# Sequential Substitutions in a Minibinder Against the TipAS Antibiotic-Recognition Domain

The target was the TipAS antibiotic-recognition domain-containing protein from Actinomycetes.

Target sequence: MSISTIDTEDADRCRRALAEEQAASLAATANWAHVDKDRVHRDWHDLYGEIAAAITAGAQPRDEAVQELIARHHAVVSRFYTPSMDAYLGMALLYAEDEDMRTWHTSYHPRMVEFLGAAIRHYTDTRR

Starting binder sequence: MKDEIYQFILKVIAEQKDGYLSQSGYEKIAKYAVENGFSVEELIEAMIDVEEDFQAINPGEKFISENKKEVLKAELREIYEAAQ

The structures were computed, and each reported effect rests on an interface score from a structure prediction model; nothing here was measured, and whether any of these designs really binds is unknown.

1. The first mutant carried N58M, a change near the end of the binder's third helix. In the starting design, which was also the first working design, Asn58 packed against Met101 of the target. N58M was predicted to leave binding to the target essentially unchanged, so the working design stayed as it was. In the model, Met58 kept the contact with target Met101 and added one with target Leu94. The likely reason is that the longer, oily side chain suited these two hydrophobic residues, but the extra packing brought no predicted gain.

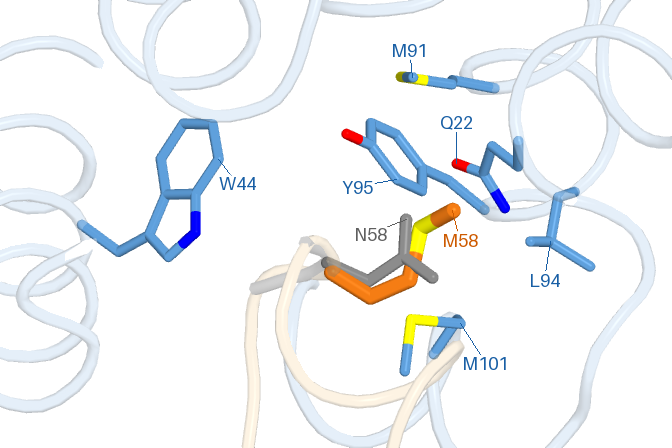
Close-up of N58M, with the old side chain in gray, the new one in orange and target residues Gln22, Trp44, Met91, Leu94, Tyr95 and Met101 in blue. Each close-up shows one of several predicted models, with close polar atoms joined by dashes; the description keeps to bonds found in a majority of the models.

2. The next mutant combined F54M + P59G. Phe54, in the third helix, had packed on target residues Gln22, Ala23 and Leu26, while Pro59, in the loop that follows, had packed on Trp44, Tyr48, Tyr95, Trp104 and His105. F54M + P59G is worth a look, because together the changes were predicted to improve binding to the target by a large margin, and the mutant became the working design. Met54 made only light contact with Gln22, Leu26 and Trp32, but the backbone of Gly59 now hydrogen-bonded to target Trp104, and binder Asp53 formed a salt bridge with target Lys37. Glycine is small and flexible, which may have let the loop settle closer to the target. The two changes were not separated, so neither can be credited alone.

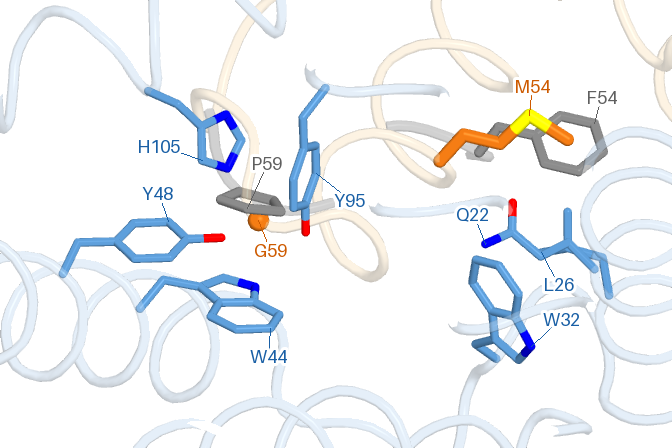
Close-up of F54M + P59G, with target residues Gln22, Leu26, Trp32, Trp44, Tyr48, Tyr95 and His105.

3. The third mutant carried E61L, in the same loop. Glu61 had packed on target Trp104. E61L, applied to this binder, was predicted to yield a looser binder of the target, and the working design was kept. Leu61 still packed on Trp104, and no other contact was seen to change. The contacts therefore do not explain the loss; they show only that replacing a charged side chain with an oily one gained nothing visible at this tryptophan.

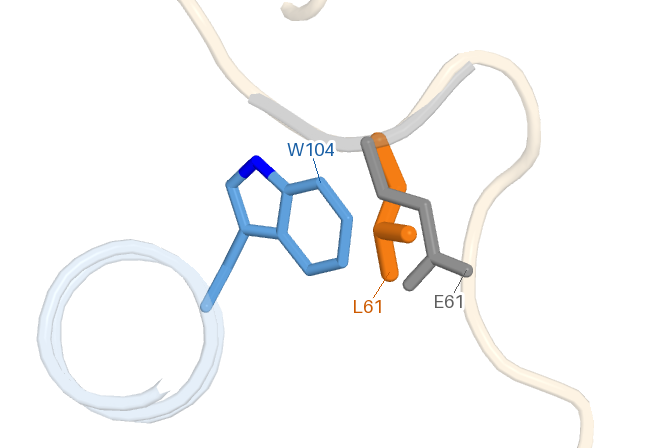
Close-up of E61L, with target residue Trp104.

4. The fourth mutant combined A56G + N58H, both in the third helix. In the working design, Ala56 packed on target Lys37 and Phe80, and its backbone hydrogen-bonded to Trp44. Asn58 by now hydrogen-bonded to target Gln22, packed on Leu94 and Met101, and made a backbone hydrogen bond to Tyr95. The model suggested that A56G + N58H would hinder recognition of the target, and the working design was kept. His58 did find new partners, packing on Trp44, Tyr48, Tyr95 and Met101 and hydrogen-bonding to Tyr95. Gly56, however, was left with slight contacts to Trp32 and Phe80, and both the Asp53–Lys37 salt bridge and the Gly59 hydrogen bond to Trp104 disappeared. The larger histidine may have shifted the neighboring contacts, though the share of each change is unknown.

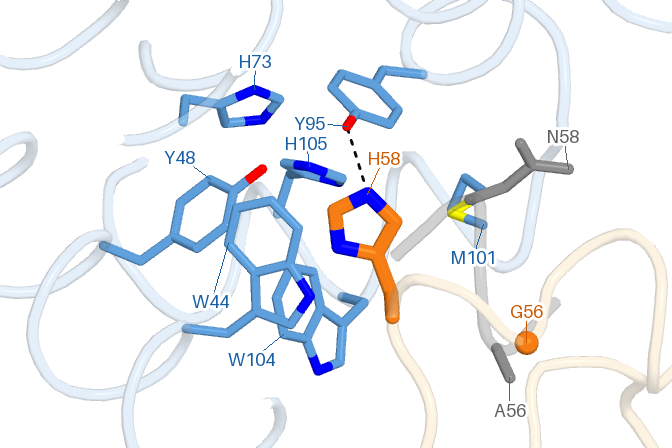
Close-up of A56G + N58H, the old binder laid onto the new pose, with target residues Trp44, Tyr48, His73, Tyr95, Met101, Trp104 and His105.

5. The fifth mutant combined G19F + N58D. Gly19, in the loop after the first helix, had only brushed target residues Arg15, Arg16 and Ala19; Asn58 held the contacts just described. According to the structural model, G19F + N58D decreased binding to the target sharply, and the working design was kept. Phe19 packed on target Arg15, Leu18 and Leu94, so it was not short of contacts. Asp58 kept its backbone hydrogen bond to Tyr95 and its packing on Met101, but lost the hydrogen bond to Gln22 and the contact with Leu94. That loss may have contributed, but the pair was not tested apart.

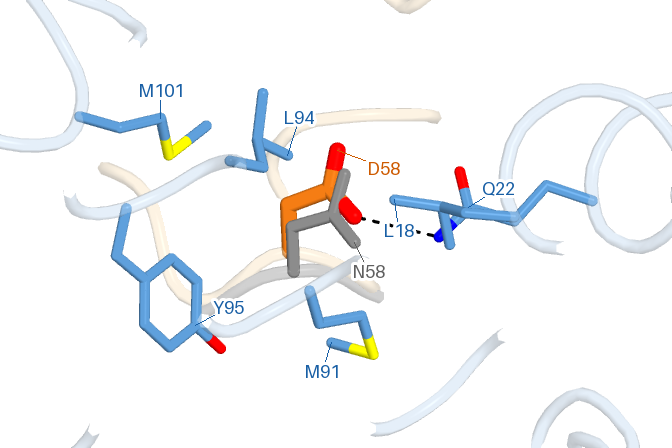
Close-up of N58D, with target residues Leu18, Gln22, Met91, Leu94, Tyr95 and Met101.

6. The sixth mutant carried D18Y, in the loop after the first helix. Asp18 had lain at the edge of target residues Asp12, Arg15 and Arg16. D18Y was predicted to weaken binding to the target, and the working design was kept. Tyr18 packed on Arg15, but binder Tyr20 lost its own packing on that arginine, and the backbone hydrogen bond from Lys17 to Arg16 was gone. The change also removed a negative charge close to two arginines, which probably suited the site less well.

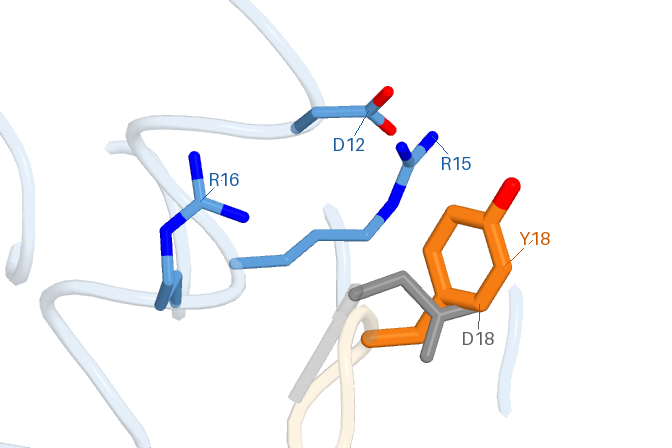
Close-up of D18Y, with target residues Asp12, Arg15 and Arg16.

7. The seventh mutant carried D3Q, near the start of the first helix. Asp3 had made no lasting contact with the target. D3Q is worth a look, because it was predicted to improve binding to the target, and the mutant became the working design. Gln3 formed a hydrogen bond to target Asn31, and binder Leu10 gained packing on Ala27. The likely reason is that the longer, uncharged polar side chain could reach and pair with the polar asparagine.

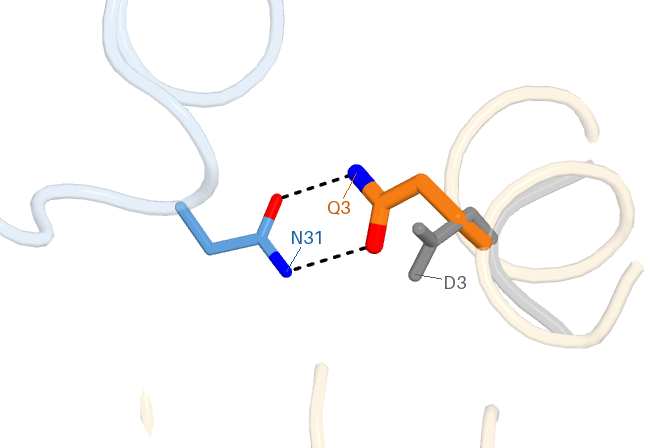
Close-up of D3Q, with target residue Asn31.

8. The eighth mutant combined Y6E + K62S. Tyr6, in the first helix, had packed on target Asn31; Lys62, in the loop after the third helix, had formed a salt bridge with Asp38 and packed on His41. Y6E + K62S, applied to this binder, was predicted to yield a much looser binder of the target, and the working design was kept. Glu6 hydrogen-bonded to Asn31, but the Gln3 bond to the same residue was lost. Ser62 still packed on His41 but, having no charge, could not replace the salt bridge with Asp38. That is a plausible part of the cause, though the two changes were not separated.

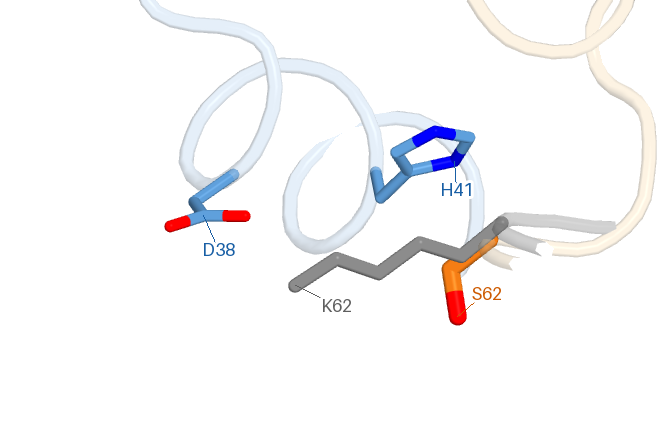
Close-up of K62S, with target residues Asp38 and His41.

9. The ninth mutant carried L10S, in the middle of the first helix. Leu10 had packed on target residues Ala23, Leu26 and Ala27. The model suggested that L10S would not noticeably affect recognition of the target, and the working design was kept. Ser10 held on to Leu26 and Ala27 and hydrogen-bonded to Asn31, while Gln3 lost its bond to that same asparagine. One polar contact may have made up for the other and for the reduced oily surface.

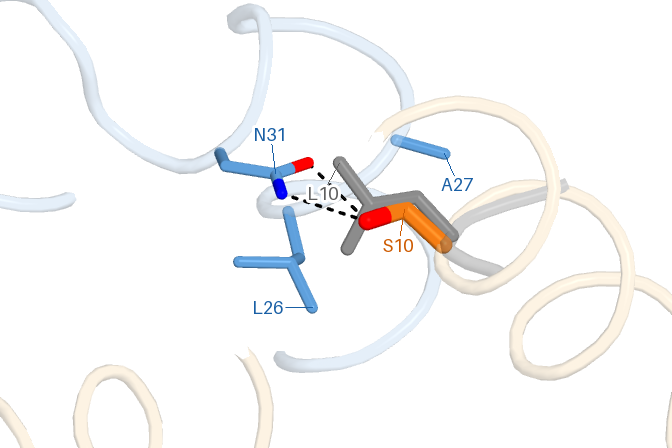
Close-up of L10S, the old binder laid onto the new pose, with target residues Leu26, Ala27 and Asn31.

10. The tenth mutant carried N58V. Asn58 still joined Gln22 through a hydrogen bond, packed on Leu94 and Met101, and made its backbone bond to Tyr95. According to the structural model, N58V greatly decreased binding to the target, and the working design was kept. Val58 packed on Met91, Leu94 and Met101 and preserved the backbone bond, but valine cannot form a side-chain hydrogen bond, so the link to Gln22 was lost. Good oily packing apparently did not make up for it.

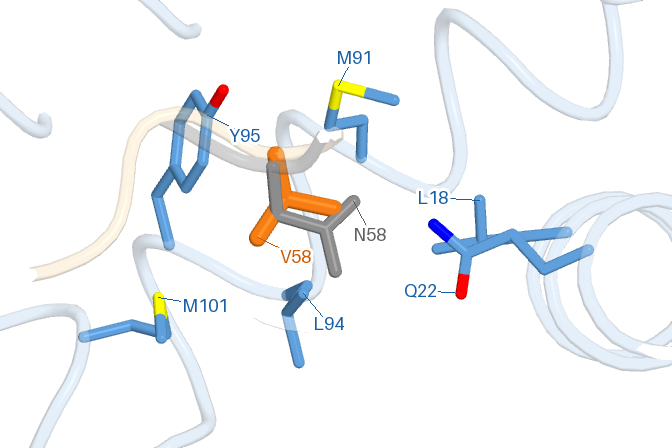
Close-up of N58V, with target residues Leu18, Gln22, Met91, Leu94, Tyr95 and Met101.

11. The eleventh mutant carried M54H, in the third helix. Met54 had packed on target Leu26. M54H was predicted to weaken binding to the target, and the working design was kept. His54 made only slight contacts with Gln22, Leu26, Trp32 and Met101, and Tyr20 of the binder lost its hydrogen bond to target Glu97. Histidine is more polar than methionine and probably suited the oily Leu26 less.

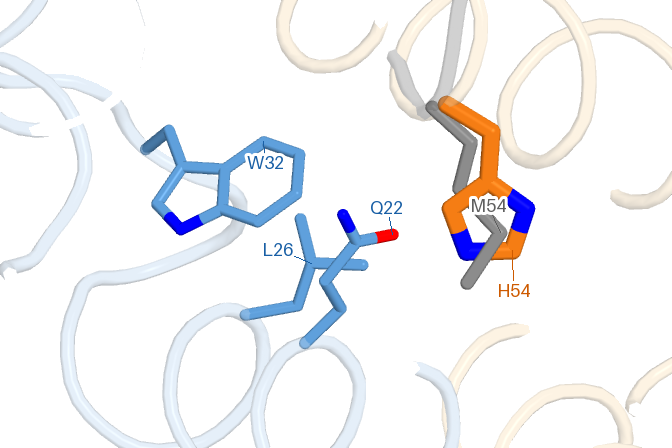
Close-up of M54H, with target residues Gln22, Leu26 and Trp32.

12. The twelfth mutant carried Q3M, at the position that D3Q had altered. Gln3 had hydrogen-bonded to target Asn31. Q3M is worth a look, because it was predicted to impair binding to the target, and the working design was kept. Met3 merely grazed Asn31. Methionine is of similar length but cannot replace the side-chain hydrogen bond, which is the likely reason for the loss.

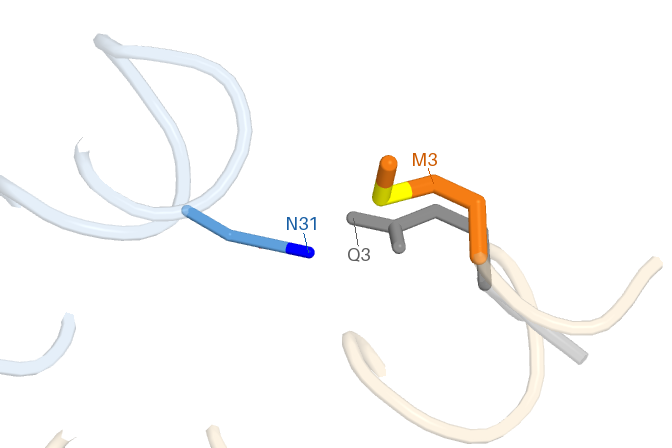
Close-up of Q3M, with target residue Asn31.

13. The thirteenth mutant carried M54L. Met54 had packed on target Leu26. M54L, applied to this binder, was predicted to yield a binder of the target roughly equivalent to the working design, which was kept. Leu54 packed on Gln22 instead, and Leu10 of the binder lost its contact with Ala27. Both side chains are oily and similar in size, which probably explains the small effect.

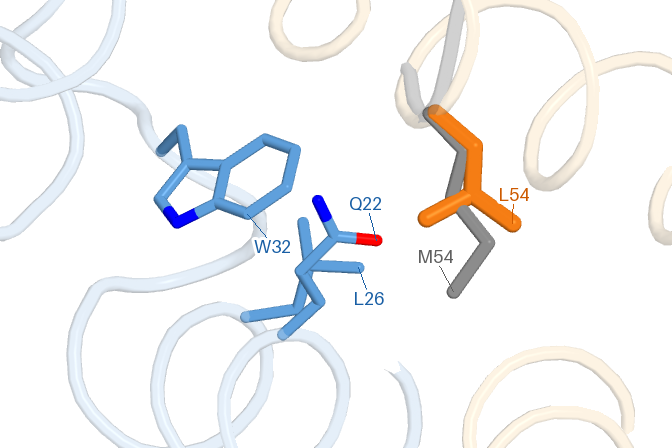
Close-up of M54L, with target residues Gln22, Leu26 and Trp32.

14. The fourteenth mutant carried I57A, in the third helix. Ile57 had packed on target residues Gln22, Trp32, Val77, Phe80 and Tyr81. The model suggested that I57A would enhance recognition of the target, and the mutant became the working design. Ala57 kept only Trp32 and Phe80, and nearby Asp53 and Gln55 each lost a packing contact. The contacts alone do not explain a gain; the smaller side chain may have relieved crowding.

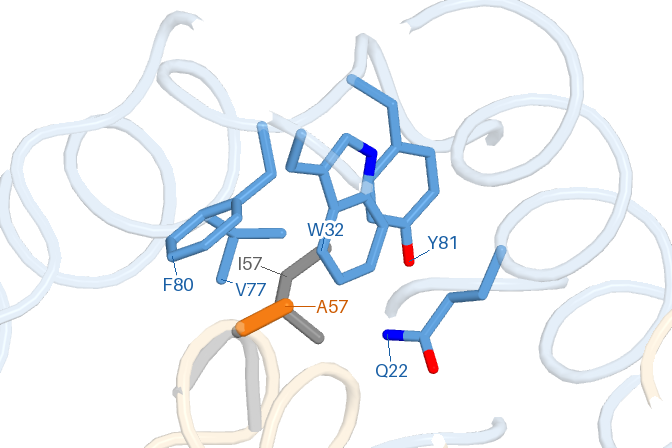
Close-up of I57A, with target residues Gln22, Trp32, Val77, Phe80 and Tyr81.

15. The fifteenth mutant carried A14D, in the first helix. Ala14 had lightly touched target residues Glu20 and Ala23. According to the structural model, A14D strongly decreased binding to the target, and the working design was kept. Asp14 touched the same two residues just as lightly, while hydrogen bonds from Tyr20 to Glu97 and from the Gly60 backbone to His41 were lost. A new negative charge beside Glu20 was probably unfavorable, since like charges repel.

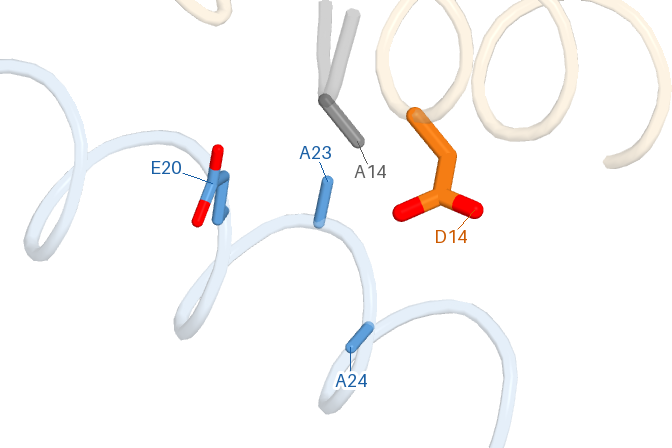
Close-up of A14D, with target residues Glu20, Ala23 and Ala24.

16. The sixteenth mutant carried S65K, in the loop before the fourth helix. Ser65 had hydrogen-bonded to target Asp100. S65K was predicted to weaken binding to the target, and the working design was kept. Lys65 settled into no lasting contact, even though its charge is opposite to that of Asp100, and the Tyr20 and Gly60 hydrogen bonds were again lost. The larger side chain may simply have fitted less well than the compact serine.

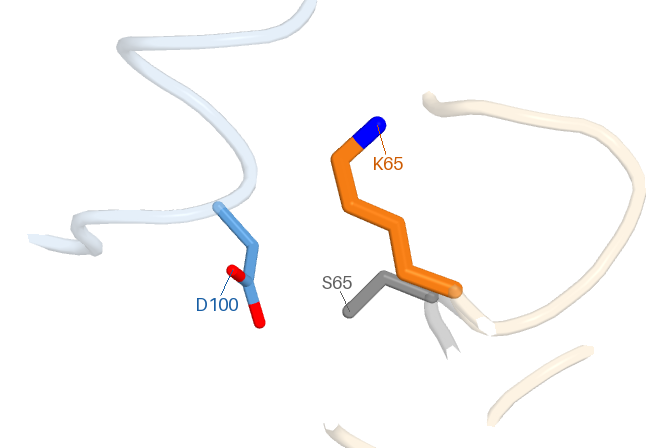
Close-up of S65K, with target residue Asp100.

The best design overall was therefore the I57A mutant, which carried D3Q, F54M, I57A and P59G together and was predicted to bind far better than the starting design.

Final binder sequence: MKQEIYQFILKVIAEQKDGYLSQSGYEKIAKYAVENGFSVEELIEAMIDVEEDMQAANGGEKFISENKKEVLKAELREIYEAAQ

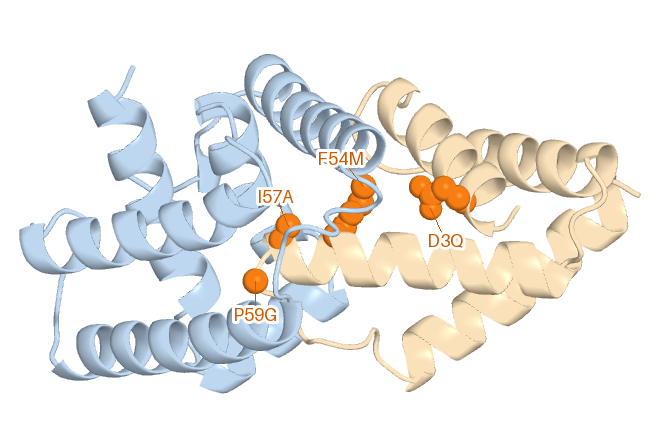
The whole final complex, with the target in pale blue, the binder in pale orange and the side chains that differ from the start shown as orange spheres.

Taken together, the predictions favor a binder that lays its third helix and the following loop across the target, with the first helix alongside. At position 58 they favor asparagine, whose side chain bonds to target Gln22 while its backbone bonds to Tyr95. Valine was much worse there, and histidine and aspartate also fell short, though each came with a second change. Methionine had been neutral, but only before the loop was altered. At position 54 an oily, flexible side chain near Leu26 is favored: methionine and leucine were about equal, and histidine was worse. Position 57 favors small alanine over isoleucine beside Trp32 and Phe80.

In the loop, glycine at 59 belonged to the most favorable early mutant, but its own share is unproven. The predictions favor keeping Glu61 near Trp104, Ser65 near Asp100 and, with less certainty, Lys62 opposite Asp38. In the first helix, position 3 favors a side chain that can hydrogen-bond to Asn31, as glutamine does, while position 10 tolerated either leucine or serine.

What the predictions advise against is negative charge at position 14, close to Glu20; loss of the negative charge at position 18, near Arg15 and Arg16; and trading a specific polar contact for oily bulk, as N58V and Q3M did. More contacts did not reliably mean a better predicted binder.